Q: What is the target here, and where does the binder sit on it?

A: The target is a DUF59 domain-containing protein from a Geodermatophilaceae bacterium, possibly one domain of a longer chain. The binder is a nanobody, and both chains are numbered sequentially from their first residue. The site is mostly small and nonpolar. One helix supplies Asn12, Ala13, Pro15, Ala16, Leu17, Ala19, Ala20 and Leu21, and the loop after it adds Ala22, Gly23 and Asp24. A second helix brings Asp53 and Val54, with Pro56, Val59 and Ala60 in loops nearby. The structures and the verdicts on each change are all computed by prediction, not measured.

Q: These are the two sequences at the start.
Target: MTKPATLDEARNAKPALLAALAGDARVNGVGLGYDPAAGYLLKVNVTVPEAADVVPAVVAGVPVRTEVVGTIRPQ
Starting nanobody: EVQLQASGGGLVQAGGSLRLSCAASGSDFDVFIMAWYRQSPGKERELVAKSFDRVKRYADSVKGRFTISNDAAKNTVDLQMNSLKPEDTAVYYCNAIAFEISGGSATMDDVWGQGTQVTVSS

Modelled complex:
């Protein structure tokens, strides 16, 4: 059984995930998230479902969740 | 500490091929991203190819000619360069984003190898 990821682990993994996804215009952003079973995690917002294929599922033991957001974000 | 060792550069005629290799070494580390960059005189360093997880990404100028491949068991990444052009002449650098494990936690390292010269003559 894997341990839930901590906040510090998620913060430490975020720069590596940003480096992996750099230059892909379909990636809107990377943020922190929390799930009671998994602990802290990273969230990746993408503009199209196909972009999920390039998002790692785990970085440094921290789970990564991909969410599809629209192609236009109202302010 | 993670260290990178690059090899395989040299001089080749246009249309020829070269294979670059980069090996990561150290204790208690996992490599997350391996990449090749290049820098020509008077130009900024540019990404040539990167590999992470099952994903490979290439600069437009090398697509179809260069192939990045990795062997996770050996912690190596190779760049097969085919159909070389004089424009590919540059110093090639290997780069890794790796996690070192110390005291039960992981630390991210952004590590660069020594450059290796690739020269393509016309």
């Amino acid at each position: 059984m894997t341990k839930p990821a901590t906040l510090d682990e998620a913060r430490n993994a975020k720069p590596a995930l940003l480096a992996a996804l750099a230059g892909d215009a379909r990636v809107n952003g990377v943020g922190l998230g929390y799930d009671p079973a998994a602990g802290y995690l990273l969230k990746v917002n993408v503009t199209v479902p196909e972009a999920a294929d390039v998002v790692p599922a785990v970085v440094a033991g921290v789970p990564v969740r991909t969410e599809v957001v629209g192609t236009i974000r109202p302010q | 500490e993670v260290q990178l060792q690059a090899s395989g550069g040299g001089l080749v005629q246009a249309g020829g091929s070269l294979r670059l290799s980069c090996a990561a070494s150290g204790s208690d580390f996992d490599v997350f991203i391996m990449a090749w960059y290049r820098q020509s005189p008077g130009k900024e360093r540019e990404l040539v190819a990167k590999s992470f997880d099952r994903v490979k990404r290439y600069a437009d100028s090398v697509k179809g000619r260069f192939t990045i491949s990795n062997d996770a068991a050996k912690n190596t990444v190779d760049l097969q360069m085919n159909s070389l052009k004089p424009e590919d002449t540059a110093v090639y650098y290997c780069n890794a984003i790796a996690f070192e494990i110390s005291g039960g936690s992981a630390t991210m390292d952004d590590v660069w190898g020594q450059g290796t010269q690739v020269t393509v003559s016309s």

Q: The first mutant is alanine 106 to lysine, in CDR3. Ala106 makes only slight contact with the target's Asn12. I only have budget for variants that improve binding. Does this one qualify?

A: It qualifies; predicted binding goes up, and this becomes the working design. Lys106 still touches lightly, but now reaches the target's Asn12, Ala60 and Gly61. The longer side chain probably helps by covering more of the surface.

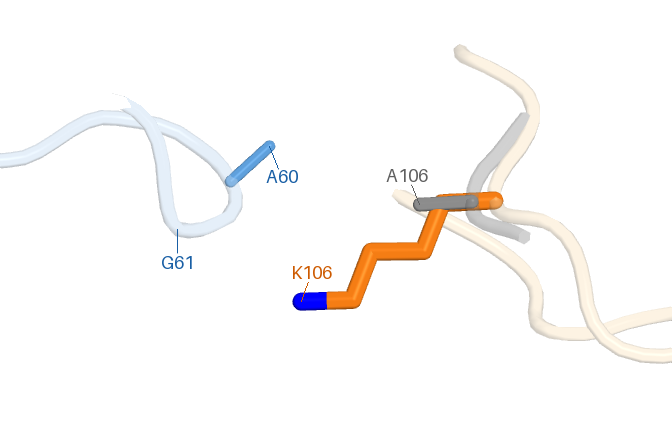
Alanine 106 to lysine, with the old side chain in gray, the new one in orange and the target's Ala60 and Gly61 in blue. Here and below, any dashes link polar atoms that lie close in one sampled model; the text follows the consensus of the predictions, so the two can differ.

Q: Next, arginine 57 to serine in CDR2. Arg57 hydrogen-bonds to the backbone of the target's Gly23 and forms a salt bridge with its Asp24. Would this mutant bind better or worse than the working design?

A: Much worse, by prediction, so the working design stays. The model cannot place Ser57 with confidence. Serine is short and uncharged, so it likely cannot replace the attraction to Asp24.

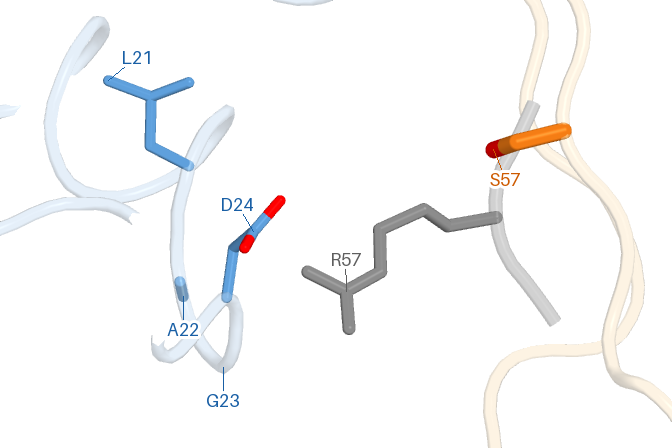
Arginine 57 to serine, beside the target's Leu21, Ala22, Gly23 and Asp24.

Q: Phenylalanine 32 to leucine, in CDR1, is next. Phe32 rests against the target's Ala16, Ala20, Pro56 and Val59. Where does the mutant land relative to the working design?

A: Far below it in predicted binding; the working design is unchanged. Leu32 has no reliable modelled position. Leucine is also greasy, so the loss probably reflects the missing aromatic ring.

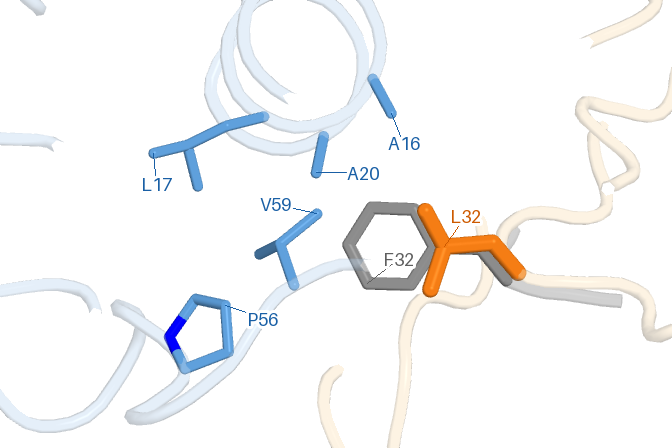
Phenylalanine 32 to leucine, beside the target's Ala16, Leu17, Ala20, Pro56 and Val59.

Q: Now two replacements together: aspartate 30 to glutamate in CDR1 and glutamate 100 to isoleucine in CDR3. Neither old residue holds a steady contact with the target. Does the pair qualify as an improvement?

A: It does; predicted binding rises, and the double mutant becomes the working design. Yet neither Glu30 nor Ile100 gains a steady contact, so the contacts don't explain the gain, and nothing here shows which replacement matters.

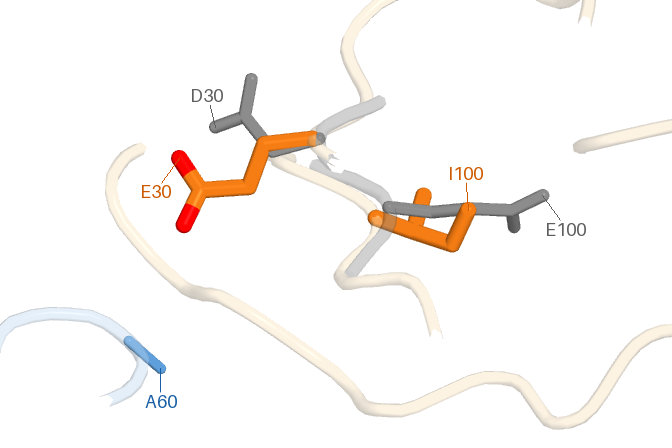
Aspartate 30 to glutamate and glutamate 100 to isoleucine, with the target's Ala60.

Q: Take phenylalanine 32 to leucine again, this time with Glu30 and Ile100 in place. Phe32 still touches the target's Ala16, Ala20, Pro56 and Val59. Is the mutant better or worse than the working design?

A: Much worse again, as modelled, and the working design stands. Leu32 still lacks a dependable pose. The new background doesn't remove the apparent need for an aromatic side chain.

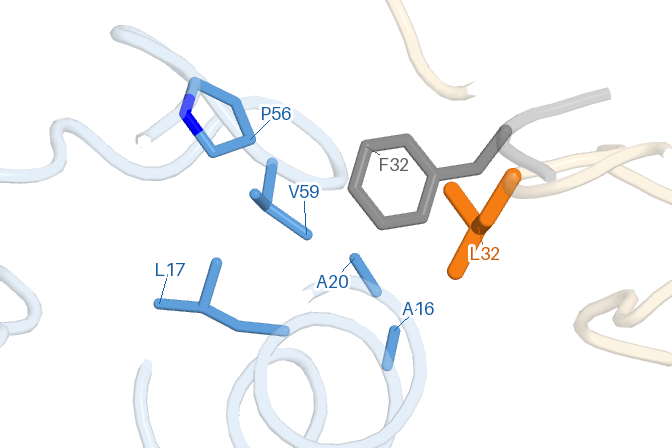
Phenylalanine 32 to leucine in the newer background, beside the target's Ala16, Leu17, Ala20, Pro56 and Val59.

Q: Another pair, both in CDR3: isoleucine 100 to arginine and lysine 106 to serine. Ile100 has no steady contact, while Lys106 now lies against the target's Ala60. Where does this mutant land?

A: Below the working design, which is kept; the predicted drop is clear but not among the largest. Arg100 finds no steady contact, and Ser106 only grazes Ala60. Serine's shorter reach may contribute, but the pair doesn't separate the two effects.

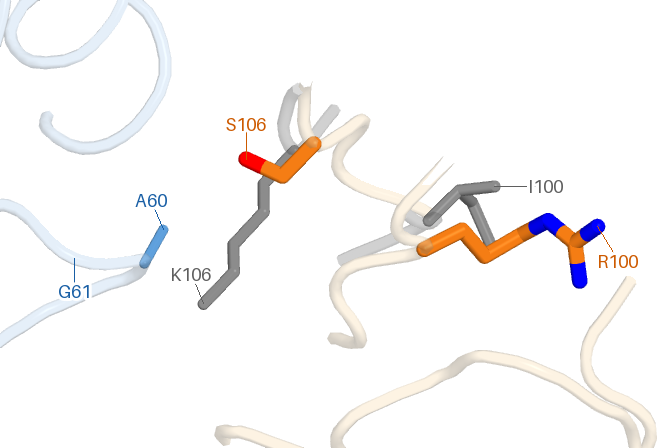
Isoleucine 100 to arginine and lysine 106 to serine, with the target's Ala60 and Gly61.

Q: Phenylalanine 99 to isoleucine, also in CDR3. Phe99 packs against the target's Ala16, Val59 and Ala60. Does it earn a place in the budget?

A: It doesn't; predicted binding falls sharply, and the working design remains. Ile99 keeps Ala60 but loses Ala16 and Val59. The smaller, non-aromatic side chain probably covers too little of this nonpolar patch.

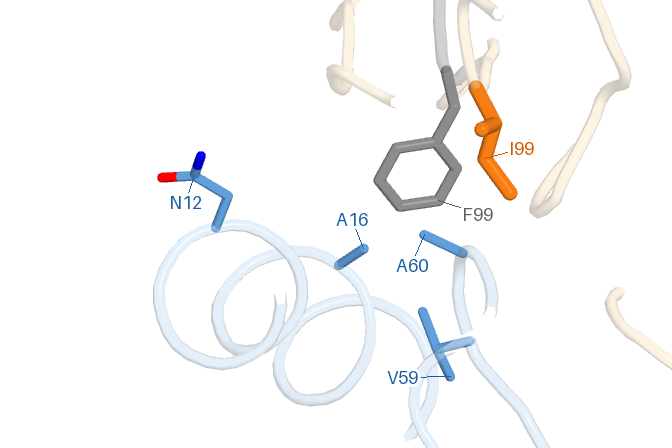
Phenylalanine 99 to isoleucine, beside the target's Asn12, Ala16, Val59 and Ala60.

Q: Arginine 57 to serine returns, now in the newer background. Arg57 still hydrogen-bonds to the backbone of the target's Gly23 and packs against Asp24. Better or worse than the working design?

A: Much worse in the prediction, as before, so nothing is carried forward. Ser57 again has no trustworthy placement. Losing a long, positively charged side chain next to Asp24 remains the likely reason.

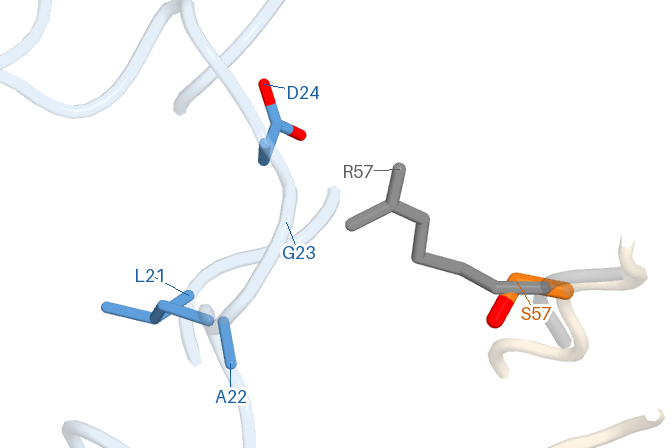
Arginine 57 to serine in the newer background, beside the target's Leu21, Ala22, Gly23 and Asp24.

Q: In CDR1, isoleucine 33 to proline. Ile33 packs against the target's Ala19 and Ala20. Where does this mutant land?

A: Far below the working design in predicted binding, and the replacement is dropped. The model gives Pro33 no confident position. Proline restricts the backbone, which may disturb the loop as well as remove the isoleucine side chain.

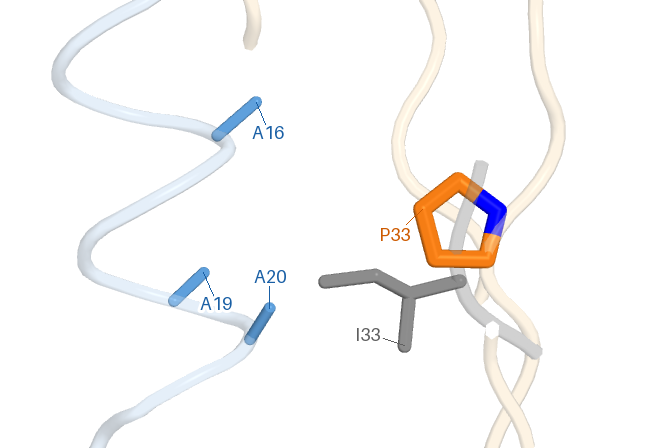
Isoleucine 33 to proline, laid onto the earlier design's pose, with the target's Ala16, Ala19 and Ala20.

Q: Lysine 50 to arginine, in CDR2, keeps the positive charge. Lys50 hydrogen-bonds to the backbone of the target's Ala19, Ala20 and Ala22. Does the mutant qualify?

A: It doesn't; predicted binding drops heavily, and Lys50 stays. Arg50 keeps the hydrogen bonds to Ala20 and Ala22 but not the one to Ala19, while the binder's Arg57 newly packs on Gly23. Arginine's bulkier end group may fit less well here, since charge alone evidently isn't enough.

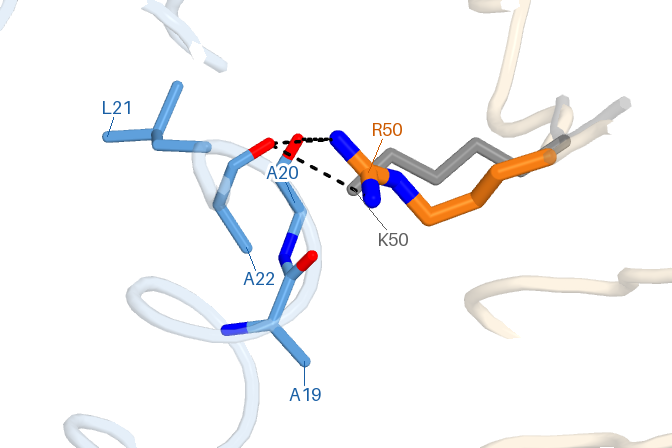
Lysine 50 to arginine, beside the target's Ala19, Ala20, Leu21 and Ala22.

Q: Lysine 106 to alanine, on its own, restores the starting residue in the newer background. Lys106 packs on the target's Ala60. Would it bind better or worse than the working design?

A: Much worse, according to the prediction; the working design keeps Lys106. Ala106 has no steady contact with the target. Its side chain is probably too short to cover Ala60.

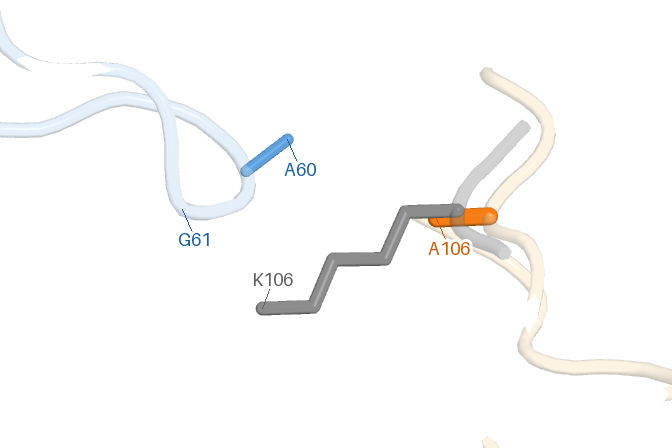
Lysine 106 to alanine, with the target's Ala60 and Gly61.

Q: Phenylalanine 32 to serine, then. The old ring touches the target's Ala16, Ala20, Pro56 and Val59. Where does the mutant come out?

A: Far below the working design, by prediction, and it isn't adopted. Ser32 can't be placed reliably. A small polar side chain is a poor substitute for a large aromatic one on such a nonpolar surface.

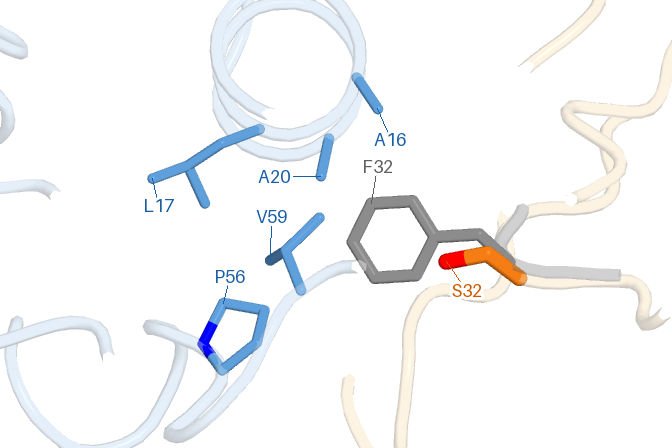
Phenylalanine 32 to serine, laid onto the earlier design's pose, with the target's Ala16, Leu17, Ala20, Pro56 and Val59.

Q: Two replacements at once: phenylalanine 32 to proline and phenylalanine 52 to arginine. Phe32 has the contacts just described, and Phe52, in CDR2, packs on the target's Ala20 and Pro56. Does this double mutant qualify?

A: It doesn't; predicted binding plunges, and both phenylalanines stay. Neither Pro32 nor Arg52 has a confident pose. Removing two aromatic rings from a nonpolar site likely hurts, though the shares can't be divided.

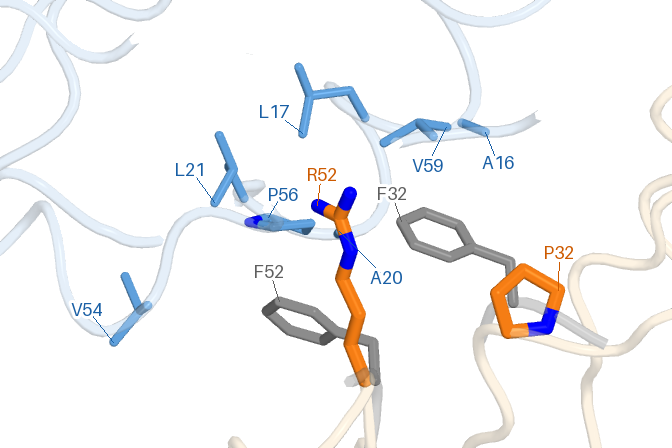
Phenylalanine 32 to proline and phenylalanine 52 to arginine, laid onto the earlier design's pose, with the target's Ala16, Leu17, Ala20, Leu21, Val54, Pro56 and Val59.

Q: What about phenylalanine 32 to tyrosine with methionine 108 to phenylalanine? Phe32 contacts the target's Ala16, Ala20, Pro56 and Val59; Met108, in CDR3, packs on Pro15 and Ala16. Better or worse?

A: Much worse than the working design, as predicted, so neither is kept. Both new side chains lack a reliable position. Tyrosine's added hydroxyl and phenylalanine's bulk are each possible causes, and this mutant can't tell them apart.

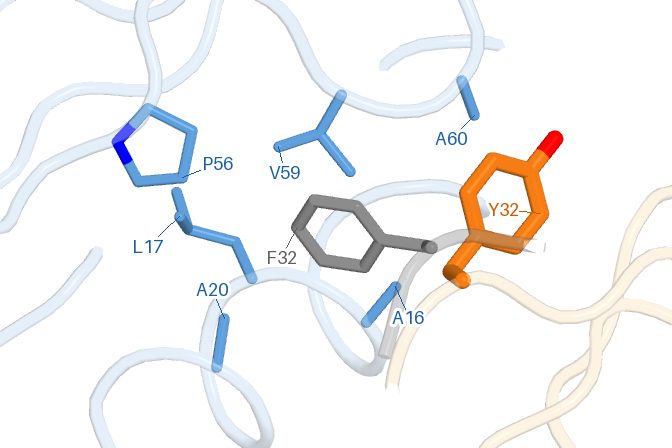
Phenylalanine 32 to tyrosine and methionine 108 to phenylalanine, with the target's Ala16, Leu17, Ala20, Pro56, Val59 and Ala60 drawn.

Q: Methionine 108 to proline by itself. Met108 packs on the target's Pro15 and Ala16. Where does this one land?

A: Above the working design in predicted binding, so it becomes the new one. Pro108 leaves Pro15 and Ala16 and packs on Asn12. Elsewhere, the binder's Phe52 gains Leu21, its Asp53 gains Pro56, and the backbone of Lys106 hydrogen-bonds to Asn12. Proline's rigidity may favor this loop arrangement.

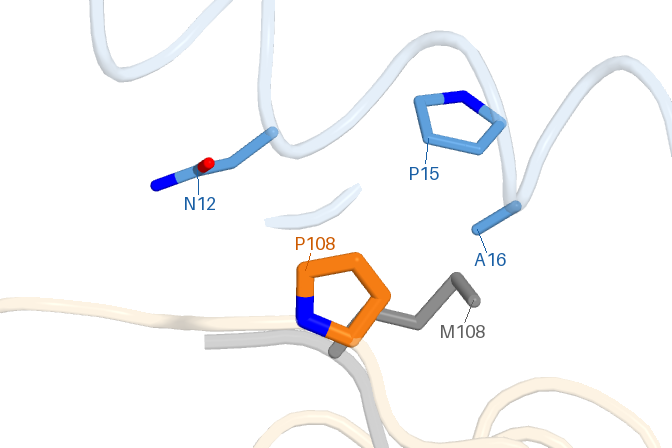
Methionine 108 to proline, beside the target's Asn12, Pro15 and Ala16.

Q: Next come aspartate 53 to methionine, in CDR2, and proline 108 to leucine. The binder's Asp53 packs on the target's Pro56, and Pro108 on Asn12. Does the pair qualify?

A: It doesn't; predicted binding falls steeply, and the working design holds. Neither Met53 nor Leu108 is confidently placed. Losing the rigid proline may matter, but the pair leaves the cause open.

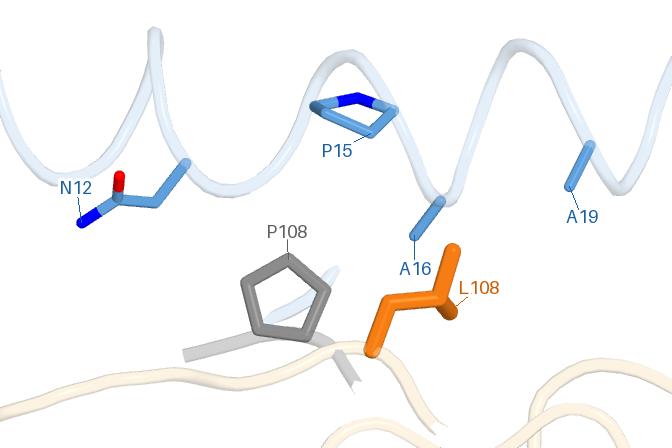
The mutant with proline 108 to leucine, alongside aspartate 53 to methionine, showing the target's Asn12, Pro15, Ala16 and Ala19.

Q: Glutamate 30 back to aspartate, with the binder's aspartate 53 to lysine. Glu30 now lightly touches the target's Ala60, and Asp53 packs on Pro56. Better or worse than the working design?

A: Much worse by prediction, and neither replacement is carried forward. Both new residues lack a dependable pose. The reversed charge at position 53 could be harmful, but the change at 30 came with it, so that stays unproven.

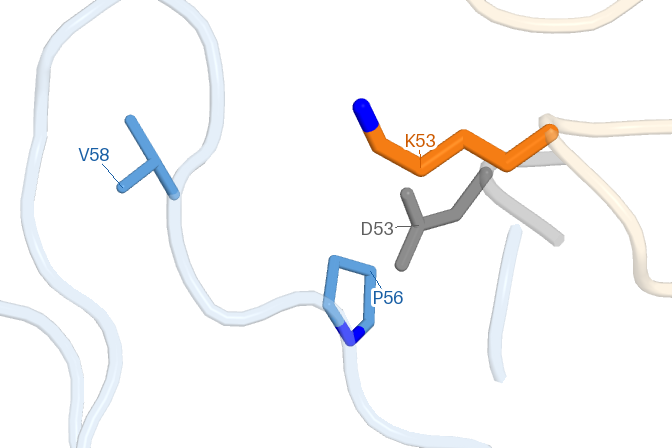
The mutant with aspartate 53 to lysine, alongside glutamate 30 to aspartate, showing the target's Pro56 and Val58.

Q: Isoleucine 33 to valine, together with the binder's aspartate 53 to tryptophan. Ile33 packs on the target's Ala19 and Ala20, Asp53 on Pro56. Where does this mutant land?

A: On par with the working design in predicted binding, so the working design is retained. Val33 keeps only Ala20, while Trp53 spreads over the target's Val54, Val55 and Pro56. Phe32 also gains Leu17, Arg57 gains Gly23 and Ile97 gains Ala19. The smaller valine and larger tryptophan may offset each other, but the extra contacts bring no predicted gain.

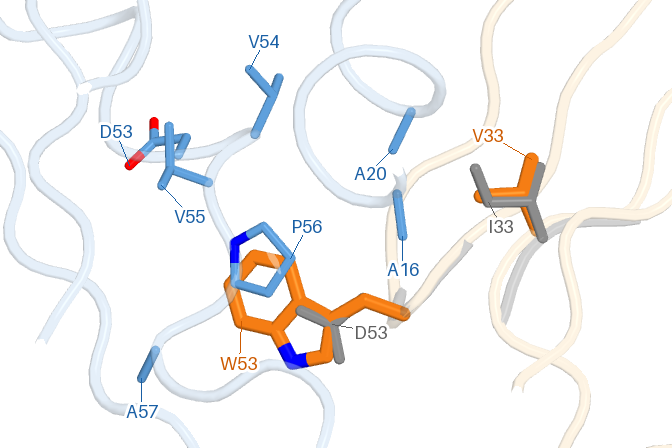
Isoleucine 33 to valine and aspartate 53 to tryptophan, with the target's Ala16, Ala20, Asp53, Val54, Val55, Pro56 and Ala57.

Q: Phenylalanine 52 to valine. Phe52 packs on the target's Ala20, Leu21 and Pro56. Does this one qualify?

A: It doesn't; predicted binding drops by a large margin, and Phe52 stays. Val52 keeps Ala20 alone, and the binder's Asp53 also loses Pro56. Valine is probably too small to cover the same nonpolar surface.

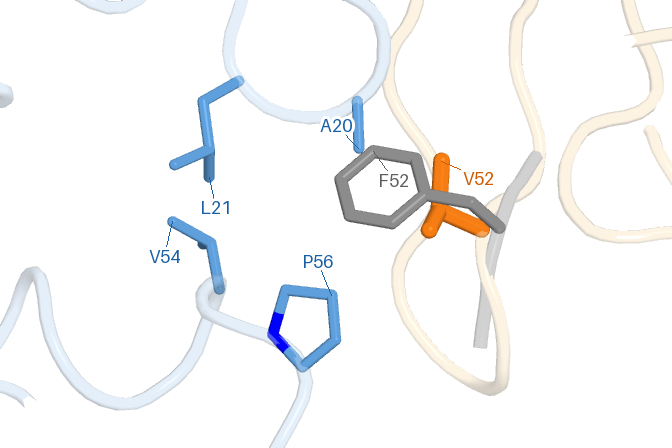
Phenylalanine 52 to valine, beside the target's Ala20, Leu21, Val54 and Pro56.

Q: Which design is best overall?

A: The one carrying Glu30, Ile100, Lys106 and Pro108, predicted to bind far better than the start.
Best design: EVQLQASGGGLVQAGGSLRLSCAASGSDFEVFIMAWYRQSPGKERELVAKSFDRVKRYADSVKGRFTISNDAAKNTVDLQMNSLKPEDTAVYYCNAIAFIISGGSKTPDDVWGQGTQVTVSS

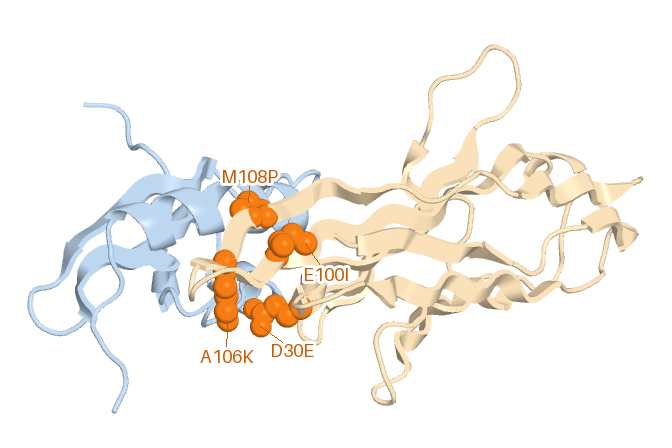
The whole complex, target in pale blue and binder in pale orange, with the side chains that differ from the start as orange spheres.

Q: So what does this target want from a binder?

A: The predictions favor broad aromatic cover over its small, nonpolar surface. Phe32, Phe52 and Phe99 carry much of that, and the smaller side chains tried alone there all cost heavily. Tyrosine at 32 was tried only alongside another change, so it remains unsettled. At the polar edge, keep Arg57 near the target's Asp24 and Lys50 on the backbone of Ala19, Ala20 and Ala22; even arginine is a poor stand-in for that lysine.

Position 33 favors a nonpolar side chain and should avoid proline, while valine is tolerated at least alongside Trp53. Position 106 favors lysine over alanine, and position 108 favors proline over methionine. Leucine and phenylalanine at 108 appeared only in losing pairs, so their own effects are uncertain. The same caution covers binder position 53, where methionine and lysine sat in losing pairs and tryptophan in a neutral one. Glu30 and Ile100 helped together, for reasons the contacts don't reveal.